The target is a TfoX N-terminal domain-containing protein from Alphaproteobacteria.

Target sequence: MSDLMETVLIERTRELIPDDNVEQKKMFGSTCFMVNGNMLICASKRGLMARVGKDQEAEALSKPHATPCRPAGRPMPGFIRVEPEGIESDKDLKSWVDLARNYVCALPPKQAKPRKSKSGKARP

Starting antibody Fv, with VH and VL each numbered sequentially: VH: EVQLVESGGGLVQPGGSLRLSCAASGFTIRRADMNWVRQAPGKGLEWVANIRADDGKTYYVDSVRGRFTISRDNAKNSLYLQMNSLRAEDTAVYYCARDIILEDPWPIAIMLYWGQGTLVTVSS VL: DIQMTQSPSTLSASVGDRVTITCRASQSISNHLAWYQQKPRKAPKLLIYKASSLYSGVPSRFSGSGSGTEFTLTISSLQPDDFATYYCQQSYSNSYTFGGGTKVEIK

Here is the predicted structure of the unmutated complex.
């Protein structure tokens, strides 16, 4: 996926997260959305990584274009990789946001408040 | 699923006023840099005005400065162009367009999404 | 304002031809240059951004090159769907500017 389409995915993902207190952080070549200090979803040129939790993993993997998240070949239980084909529509992207929110919004808030994203939109 | 729909065009006498509207769906207009671009019949494209997402600053082509005002209503998710002291040379199809801001490493604005346009005719 | 001078204003070509359109900026705009295609009674569509990056879904026969003040759009082998008007546009300044356009017509 191009740098422009990655930017579009990030903007689409933000629009579909209903929470007001969402922080964006750039991590590991990705833009990660944090809710109350807990990672919800990361977007990158390779698509989406969704934190759905272990209990929802089987349901998540039954969806098209979903695979286990395996950075450097190591399993990451509760995390799902979604290929760009699986998030082409806003309906499909929203289904992943909702699935991740079912788990992440039930987590205790982290100790530190999320930091505001540093992505710049204004011209200098 | 981003959509932009312009309305409010029509026939108006020189010296008159008209307000154009652009209804946005599929994104939150408060988070977007927005543009008006016009095209006189049989002529090229001319950028008219921009409003920034972050600080709300506005920019205009010189020929409309002091006569046109770009604004948005976040509650209605809509962009407006108030056009006063209209002249024959303002006759054009008016498009609204949304920027996507690419960081590389400096911000680059790209007018990716366009509406269908609305016709303004300024004639006696 | 940054002036964008586009040439030629009109170009006649046959299917299969290589087409080159030039755009010159009155000052350096780095790579803040986009190319648009417009068909009659339609909104412009993005072809190229960042001077040379192809937008998703645009055929690979389209390419852009240049930086600073001199830019080109090339269609390597013109197809029937490519008869349209093409515009360059700078977004380097706070006030955007389009070139005058190039109408590509069937010979």
């Amino acid at each position: 996926m191009s740098d422009l389409m990655e930017t579009v995915l990030i903007e689409r993902t933000r629009e579909l997260i209903p929470d007001d207190n969402v922080e964006q952080k750039k991590m590991f070549g990705s833009t990660c959305f944090m809710v109350n200090g807990n990672m919800l979803i990361c977007a990158s040129k390779r698509g989406l990584m969704a934190r759905v939790g272990k209990d929802q993993e089987a349901e998540a993997l039954s969806k098209p274009h979903a695979t286990p998240c395996r950075p450097a070949g190591r399993p990451m239980p509760g995390f799902i990789r979604v290929e760009p084909e699986g998030i082409e529509s806003d309906k499909d992207l929203k289904s992943w946001v909702d699935l991740a929110r079912n788990y992440v919004c039930a987590l205790p808030p982290k100790q530190a408040k999320p930091r505001k994203s540093k992505s710049g939109k204004a011209r200098p | 699923e981003v959509q932009l729909v312009e309305s409010g065009g029509g026939l108006v006498q020189p010296g008159g006023s008209l307000r154009l509207s652009c209804a946005a769906s599929g994104f939150t207009i408060r988070r977007a840099d927005m543009n008006w671009v016009r095209q006189a019949p049989g002529k090229g494209l001319e950028w008219v005005a921009n409003i920034r997402a972050d600080d709300g600053k506005t920019y205009y082509v010189d020929s409309v400065r002091g006569r046109f005002t770009i604004s948005r209503d976040n509650a209605k998710n809509s962009l407006y162009l108030q056009m006063n002291s209209l002249r024959a040379e303002d006759t054009a199809v008016y498009y609204c367009a949304r920027d996507i801001i690419l960081e590389d490493p400096w911000p680059i604005a790209i007018m990716l999404y366009w509406g269908q346009g609305t016709l303004v005719t300024v004639s006696s | 304002d940054i002036q964008m001078t586009q040439s030629p204003s009109t170009l006649s070509a046959s299917v299969g031809d290589r087409v080159t359109i030039t755009c010159r900026a009155s000052q350096s705009i780095s790579n803040h240059l986009a190319w648009y295609q417009q068909k009659p009674r339609k909104a412009p569509k993005l072809l190229i951004y960042k001077a040379s990056s192809l937008y998703s879904g645009v055929p690979s026969r389209f390419s852009g090159s240049g930086s600073g003040t001199e830019f080109t759009l090339t269609i390597s082998s013109l197809q029937p769907d490519d008869f349209a008007t093409y515009y360059c546009q700078q977004s380097y300044s706070n006030s955007y500017t389009f070139g005058g356009g190039t109408k590509v017509e069937i010979k």

All structures and binding effects described here are predicted by computation, not measured in a laboratory.

## Variant 1: VH D54S/E103P

VH D54, in CDR-H2, has no lasting contact with the target, and VH E103, in CDR-H3, only grazes target G120 and K121. Introducing D54S/E103P greatly raises the predicted affinity, and both mutations are carried forward.

VH S54 remains free, while P103 brushes target T7. VH I101 gains contact with target R123, and VH L102 with target L4. VH R31 loses a backbone hydrogen bond to target K121, and VH D104 no longer sits close to the like-charged target D3. Shedding two carboxylates may suit this acidic site, and proline may reshape the loop, but neither mutation can be credited alone.

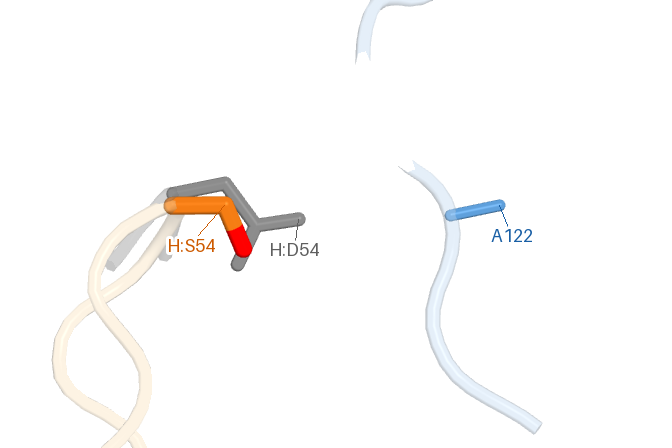
VH D54S near target A122, with the old side chain in gray, the new one in orange and the target in blue. Here and below, any dashes link polar atoms that lie close in one sampled model; the description keeps to bonds found in a majority of the models.

## Variant 2: VH I101T

VH I101, in CDR-H3, rests against target R123. I101T likely favors complex formation, and the variant becomes the best design so far.

Threonine keeps the same contact, so the contacts do not explain the gain. A smaller, polar side chain may be more comfortable beside a charged neighbor.

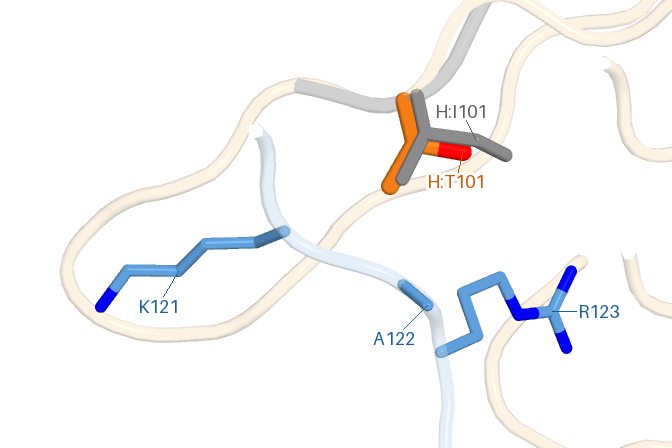
VH I101T with target K121, A122 and R123.

## Variant 3: VH T28R

VH T28, in CDR-H1, hydrogen-bonds to target E15 through both backbone and side chain. With T28R, predicted binding worsens, so threonine stays.

The arginine keeps the backbone bond, forms a salt bridge with target E15 and hydrogen-bonds to the backbone of target R14 and E15. It also approaches the positive charge of target R14, and the binder shifts. Repulsion and displacement may outweigh the added bonds.

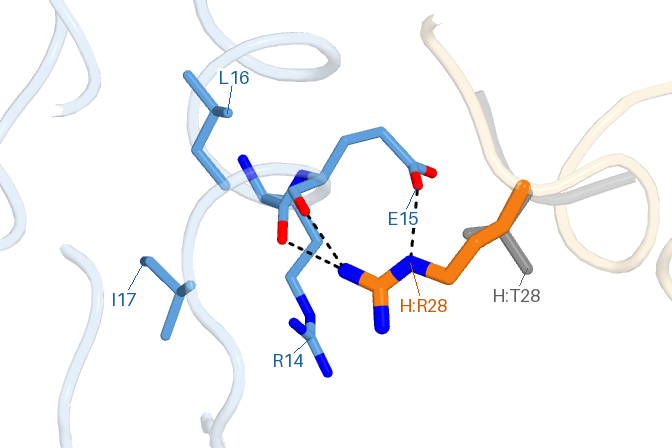
VH T28R with target R14, E15, L16 and I17.

## Variant 4: VH T28L

The same threonine, hydrogen-bonded to target E15, now gives way to a nonpolar residue. Introducing T28L lowers the predicted affinity, and the mutation is dropped.

Leucine lies against target E15 and preserves the backbone bond, but cannot replace the hydroxyl's bond. VH R31 also settles against that glutamate, and the binder again shifts. The cost may lie in losing a polar contact while disturbing the fit.

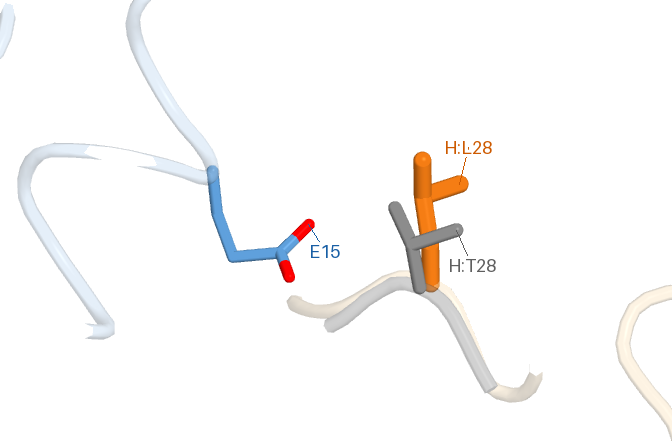
VH T28L with target E15.

## Variant 5: VH Y59L/VL S93Q

Neither VH Y59, in CDR-H2, nor VL S93, in CDR-L3, touches the target consistently. Y59L/S93Q likely leaves complex formation about the same, and the pair is not kept.

The new side chains make no lasting contact either, which suggests that these positions have little part in recognition.

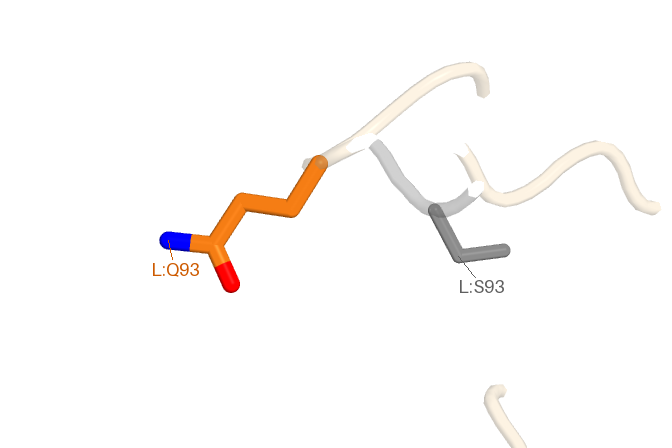
VL S93Q, with no target residue near enough to be drawn.

## Variant 6: VH S54Y/L102S

VH S54 has no regular partner, whereas VH L102, in CDR-H3, leans on target D3 and L4. For S54Y/L102S, the prediction is much weaker binding, and the best design so far stands.

The variant cannot be placed reliably on the target, so its contacts are unknown. Serine probably gives up the nonpolar surface that leucine offers target L4, although the bulky tyrosine may also contribute.

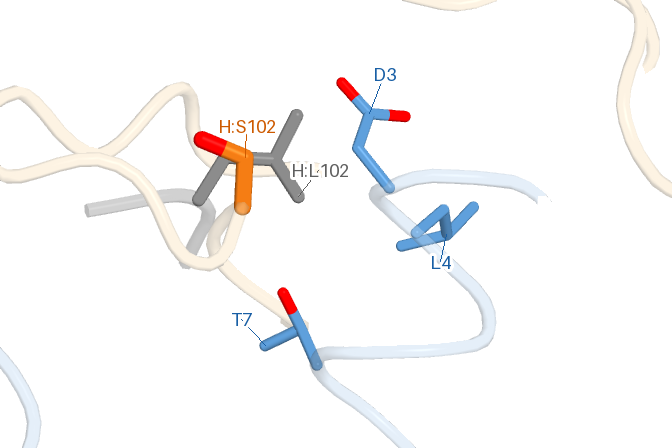
VH L102S, laid onto the earlier design's pose, with target D3, L4 and T7.

## Variant 7: VH R98K/VL N94L

VH R98, at the base of CDR-H3, lightly touches target E11, and VL N94, in CDR-L3, skims target R123 and P124. Introducing R98K/N94L keeps the predicted affinity roughly level, and neither mutation is adopted.

The lysine forms a salt bridge with target E11, the leucine has no steady partner, and the binder shifts. Lysine seems an adequate stand-in for arginine, though a gain at one position could mask a loss at the other.

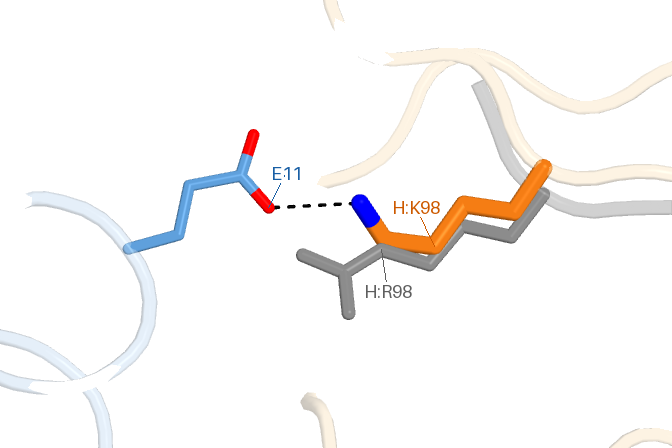
VH R98K with target E11.

## Variant 8: VL S91E

VL S91, in CDR-L3, makes no sustained target contact. S91E likely disfavors complex formation strongly, and serine is retained.

No dependable bound structure emerges, and the old contacts offer no explanation. This position often lies near CDR-H3 in antibodies, so a larger, charged side chain might disturb that loop.

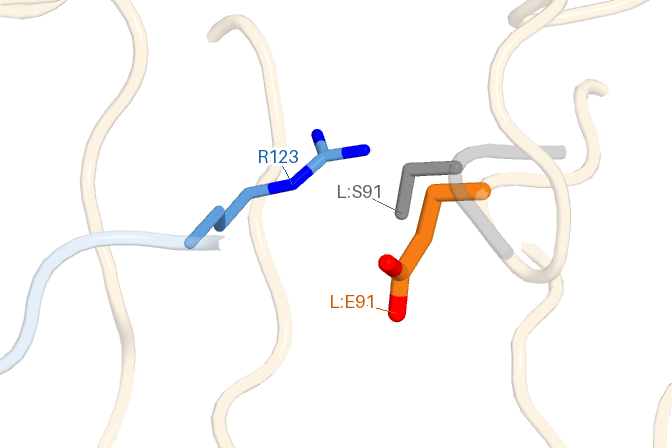
VL S91E, laid onto the earlier design's pose, with target R123.

## Variant 9: VH D99S/L102E

In CDR-H3, VH D99 just reaches target R123, while VH L102 sits against target D3 and L4. Under D99S/L102E, computed binding worsens sharply, and the pair is discarded.

The bound arrangement is uncertain. Glutamate would put a negative charge beside target D3 and remove hydrophobic contact with target L4. Both variants that replace VH L102 fare very poorly, which points to that leucine, but each carries a second mutation that may share the blame.

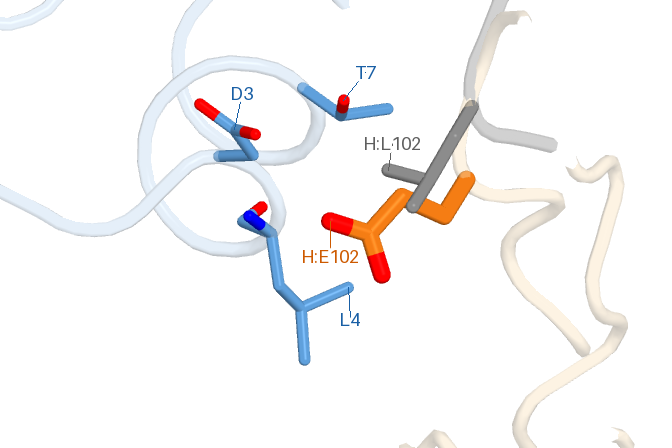
VH L102E with target D3, L4 and T7.

## Variant 10: VL I29V

VL I29, in CDR-L1, has no persistent contact with the target. Introducing I29V leaves the predicted affinity about where it was, and isoleucine stays.

Valine likewise stays clear of the target. Elsewhere, VH R52 comes near the like-charged target K121, with no evident net cost. The loop probably absorbs the loss of a single carbon easily.

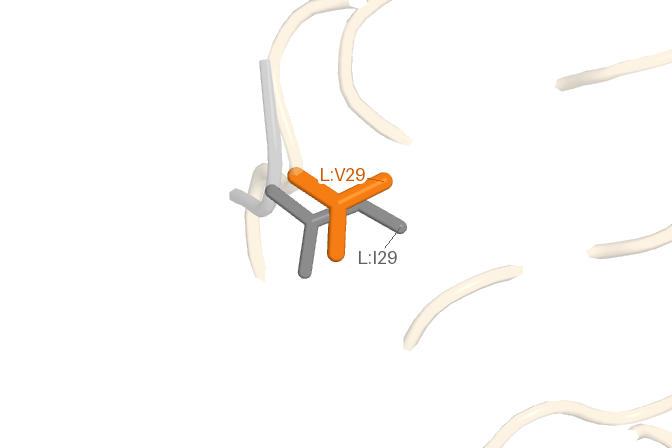
VL I29V, with no target residue close enough to show.

## Variant 11: VL K50D

VL K50, in CDR-L2, forms a salt bridge with target D3. The charge reversal K50D likely weighs heavily against complex formation and is not kept.

The modelled complex is too uncertain to reveal new contacts. In the earlier arrangement, aspartate would face another aspartate, so attraction probably turns into repulsion.

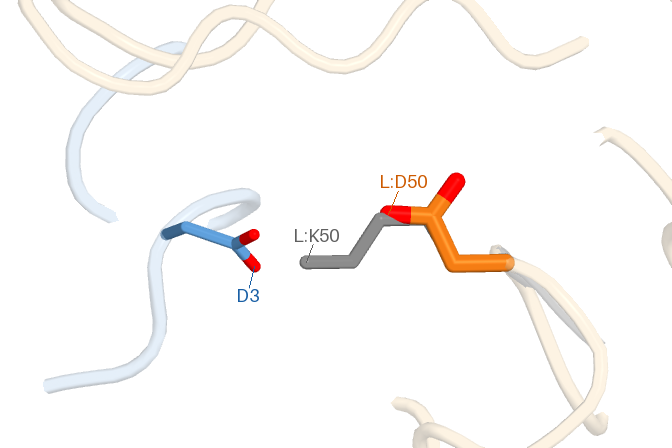
VL K50D, laid onto the earlier design's pose, with target D3.

## Variant 12: VH R98L

VH R98 makes only glancing contact with target E11. With R98L, predicted binding falls steeply, and arginine remains.

No trustworthy placement is found for the binder. Since the variant with lysine here holds its ground, positive charge near target E11 may matter more than the light contact suggests. The residue may also support the base of CDR-H3.

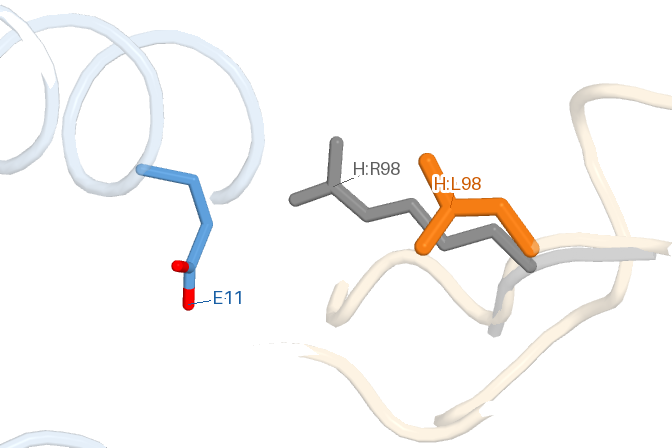
VH R98L, laid onto the earlier design's pose, with target E11.

## Variant 13: VH W106P

VH W106 lies in CDR-H3 without a steady target partner. Introducing W106P raises the predicted affinity, giving a new best design so far.

Proline does not engage the target either, and the only new interaction brings VH D104 back near the like-charged target D3. The contacts thus do not account for the gain. Proline restricts the backbone and may help hold the loop in a shape suited to binding.

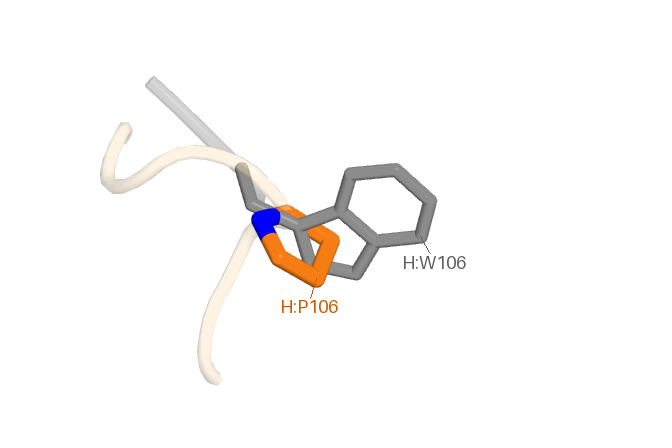
VH W106P, with no target residue near enough to appear.

## Variant 14: VL K50R

VL K50, the salt-bridge partner of target D3, is now exchanged for another positive residue. K50R likely disfavors complex formation, and lysine is kept.

Arginine preserves the bridge, but VH L102 loses contact with target D3, and VH R31 no longer rests on target R14. VH D104 also moves away from target D3, evidently without making up the loss. The larger side chain may unsettle the surrounding fit, so shape appears to count alongside charge.

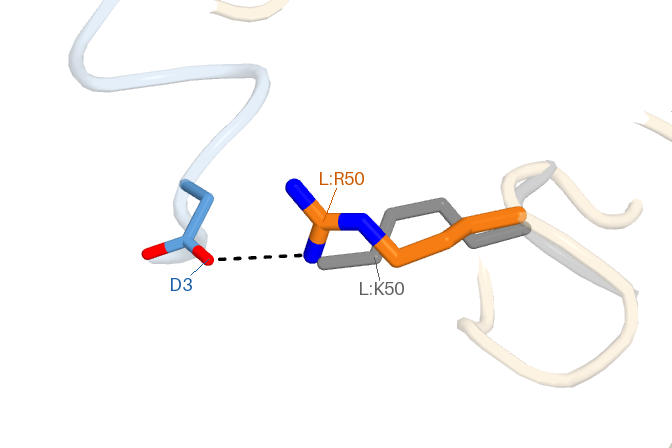
VL K50R with target D3.

## Variant 15: VH F27S/VL S56R

VH F27, in CDR-H1, lies against target E15, and VL S56, in CDR-L2, against target M5. The expected consequence of F27S/S56R is weaker binding, and the pair is set aside.

VL R56 still meets target M5, but VH S27 hardly reaches target E15. Neighboring VH T28 loses both hydrogen bonds to that glutamate and merely rests on it. The aromatic ring may position CDR-H1 for those bonds, although a cost from the arginine cannot be excluded.

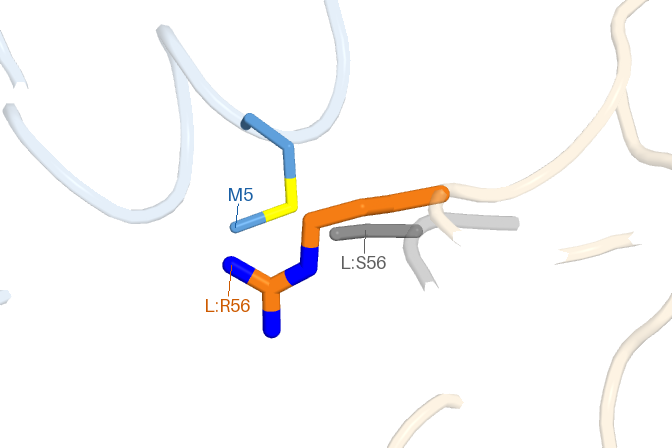
VL S56R with target M5.

## Variant 16: VH S54D/P103Q

VH S54 has no stable target contact, and VH P103 brushes target T7. Introducing S54D/P103Q lowers the predicted affinity, so the best design so far is unchanged.

Neither new residue touches the target consistently. Restoring a negative charge, freeing the backbone from proline, or both may undo some of the benefit of variant 1. The two positions again change together, so their effects cannot be separated.

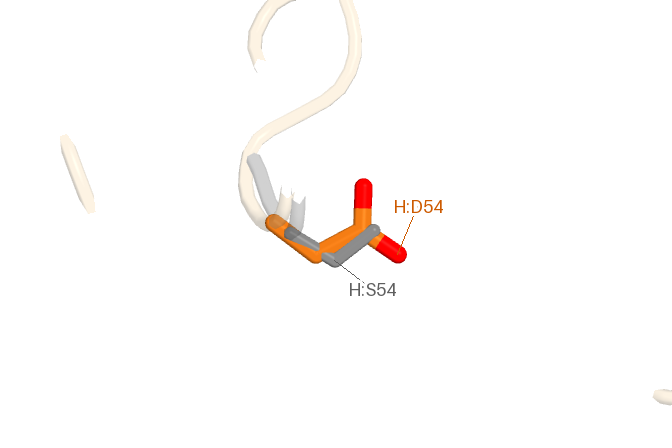
VH S54D, with no target residue close enough to be drawn.

## Variant 17: VH T28K

VH T28 holds target E15 by backbone and side-chain hydrogen bonds. T28K likely leaves complex formation essentially unaffected, and threonine stays.

Lysine keeps the backbone bond and lies along target E15, as VH R31 now does too. These contacts resemble those of the leucine variant, so the hydroxyl's bond appears dispensable. Lysine may be tolerated because it avoids the shift seen with leucine and arginine, perhaps helped by its charge near the glutamate.

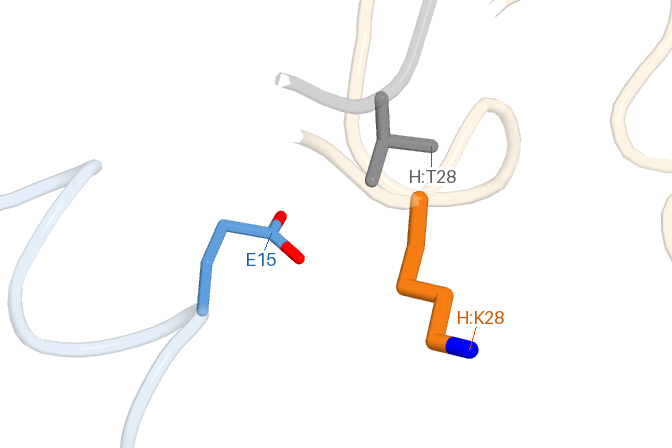
VH T28K with target E15.

## The final design

The best design overall is variant 13, which carries VH D54S/I101T/E103P/W106P with VL unchanged. It is predicted to bind far better than the starting antibody, and its interface is modelled with confidence.

Final sequences: VH: EVQLVESGGGLVQPGGSLRLSCAASGFTIRRADMNWVRQAPGKGLEWVANIRASDGKTYYVDSVRGRFTISRDNAKNSLYLQMNSLRAEDTAVYYCARDITLPDPPPIAIMLYWGQGTLVTVSS VL: DIQMTQSPSTLSASVGDRVTITCRASQSISNHLAWYQQKPRKAPKLLIYKASSLYSGVPSRFSGSGSGTEFTLTISSLQPDDFATYYCQQSYSNSYTFGGGTKVEIK

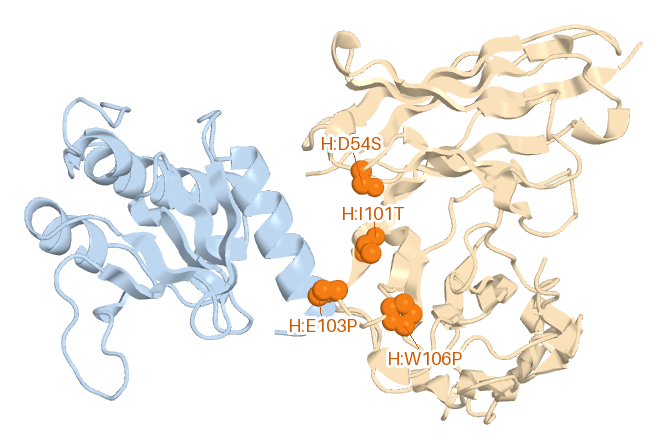
The whole final complex, with the target in pale blue, the binder in pale orange and the side chains that differ from the start as orange spheres.

## What the target wants from a binder

The predictions favor nonpolar and aromatic side chains against the target's N-terminal helix. VH I100, L102 and I110, with VL Y49 and Y55, surround target L4, and the CDR-H3 contacts extend to target T7 and V8.

Along this helix, the target's acidic residues call for positive partners. VL K50 pairs with target D3, VH R98 with target E11, and VH R31 with target E15. Lysine is preferred to arginine at VL 50, while either seems acceptable at VH 98. Target E15 is also held by the ring of VH F27 and by hydrogen bonding from VH 28, where threonine or lysine fares better than arginine or leucine.

The predicted gains come from positions with little or no direct contact in the final complex: threonine at VH 101, proline at VH 106, and serine at VH 54 together with proline at VH 103. The predictions argue against acidic residues at VL 50 or VL 91 and against leucine at VH 98. On the less certain evidence of paired mutations, they also discourage trading VH L102 or F27 for polar side chains.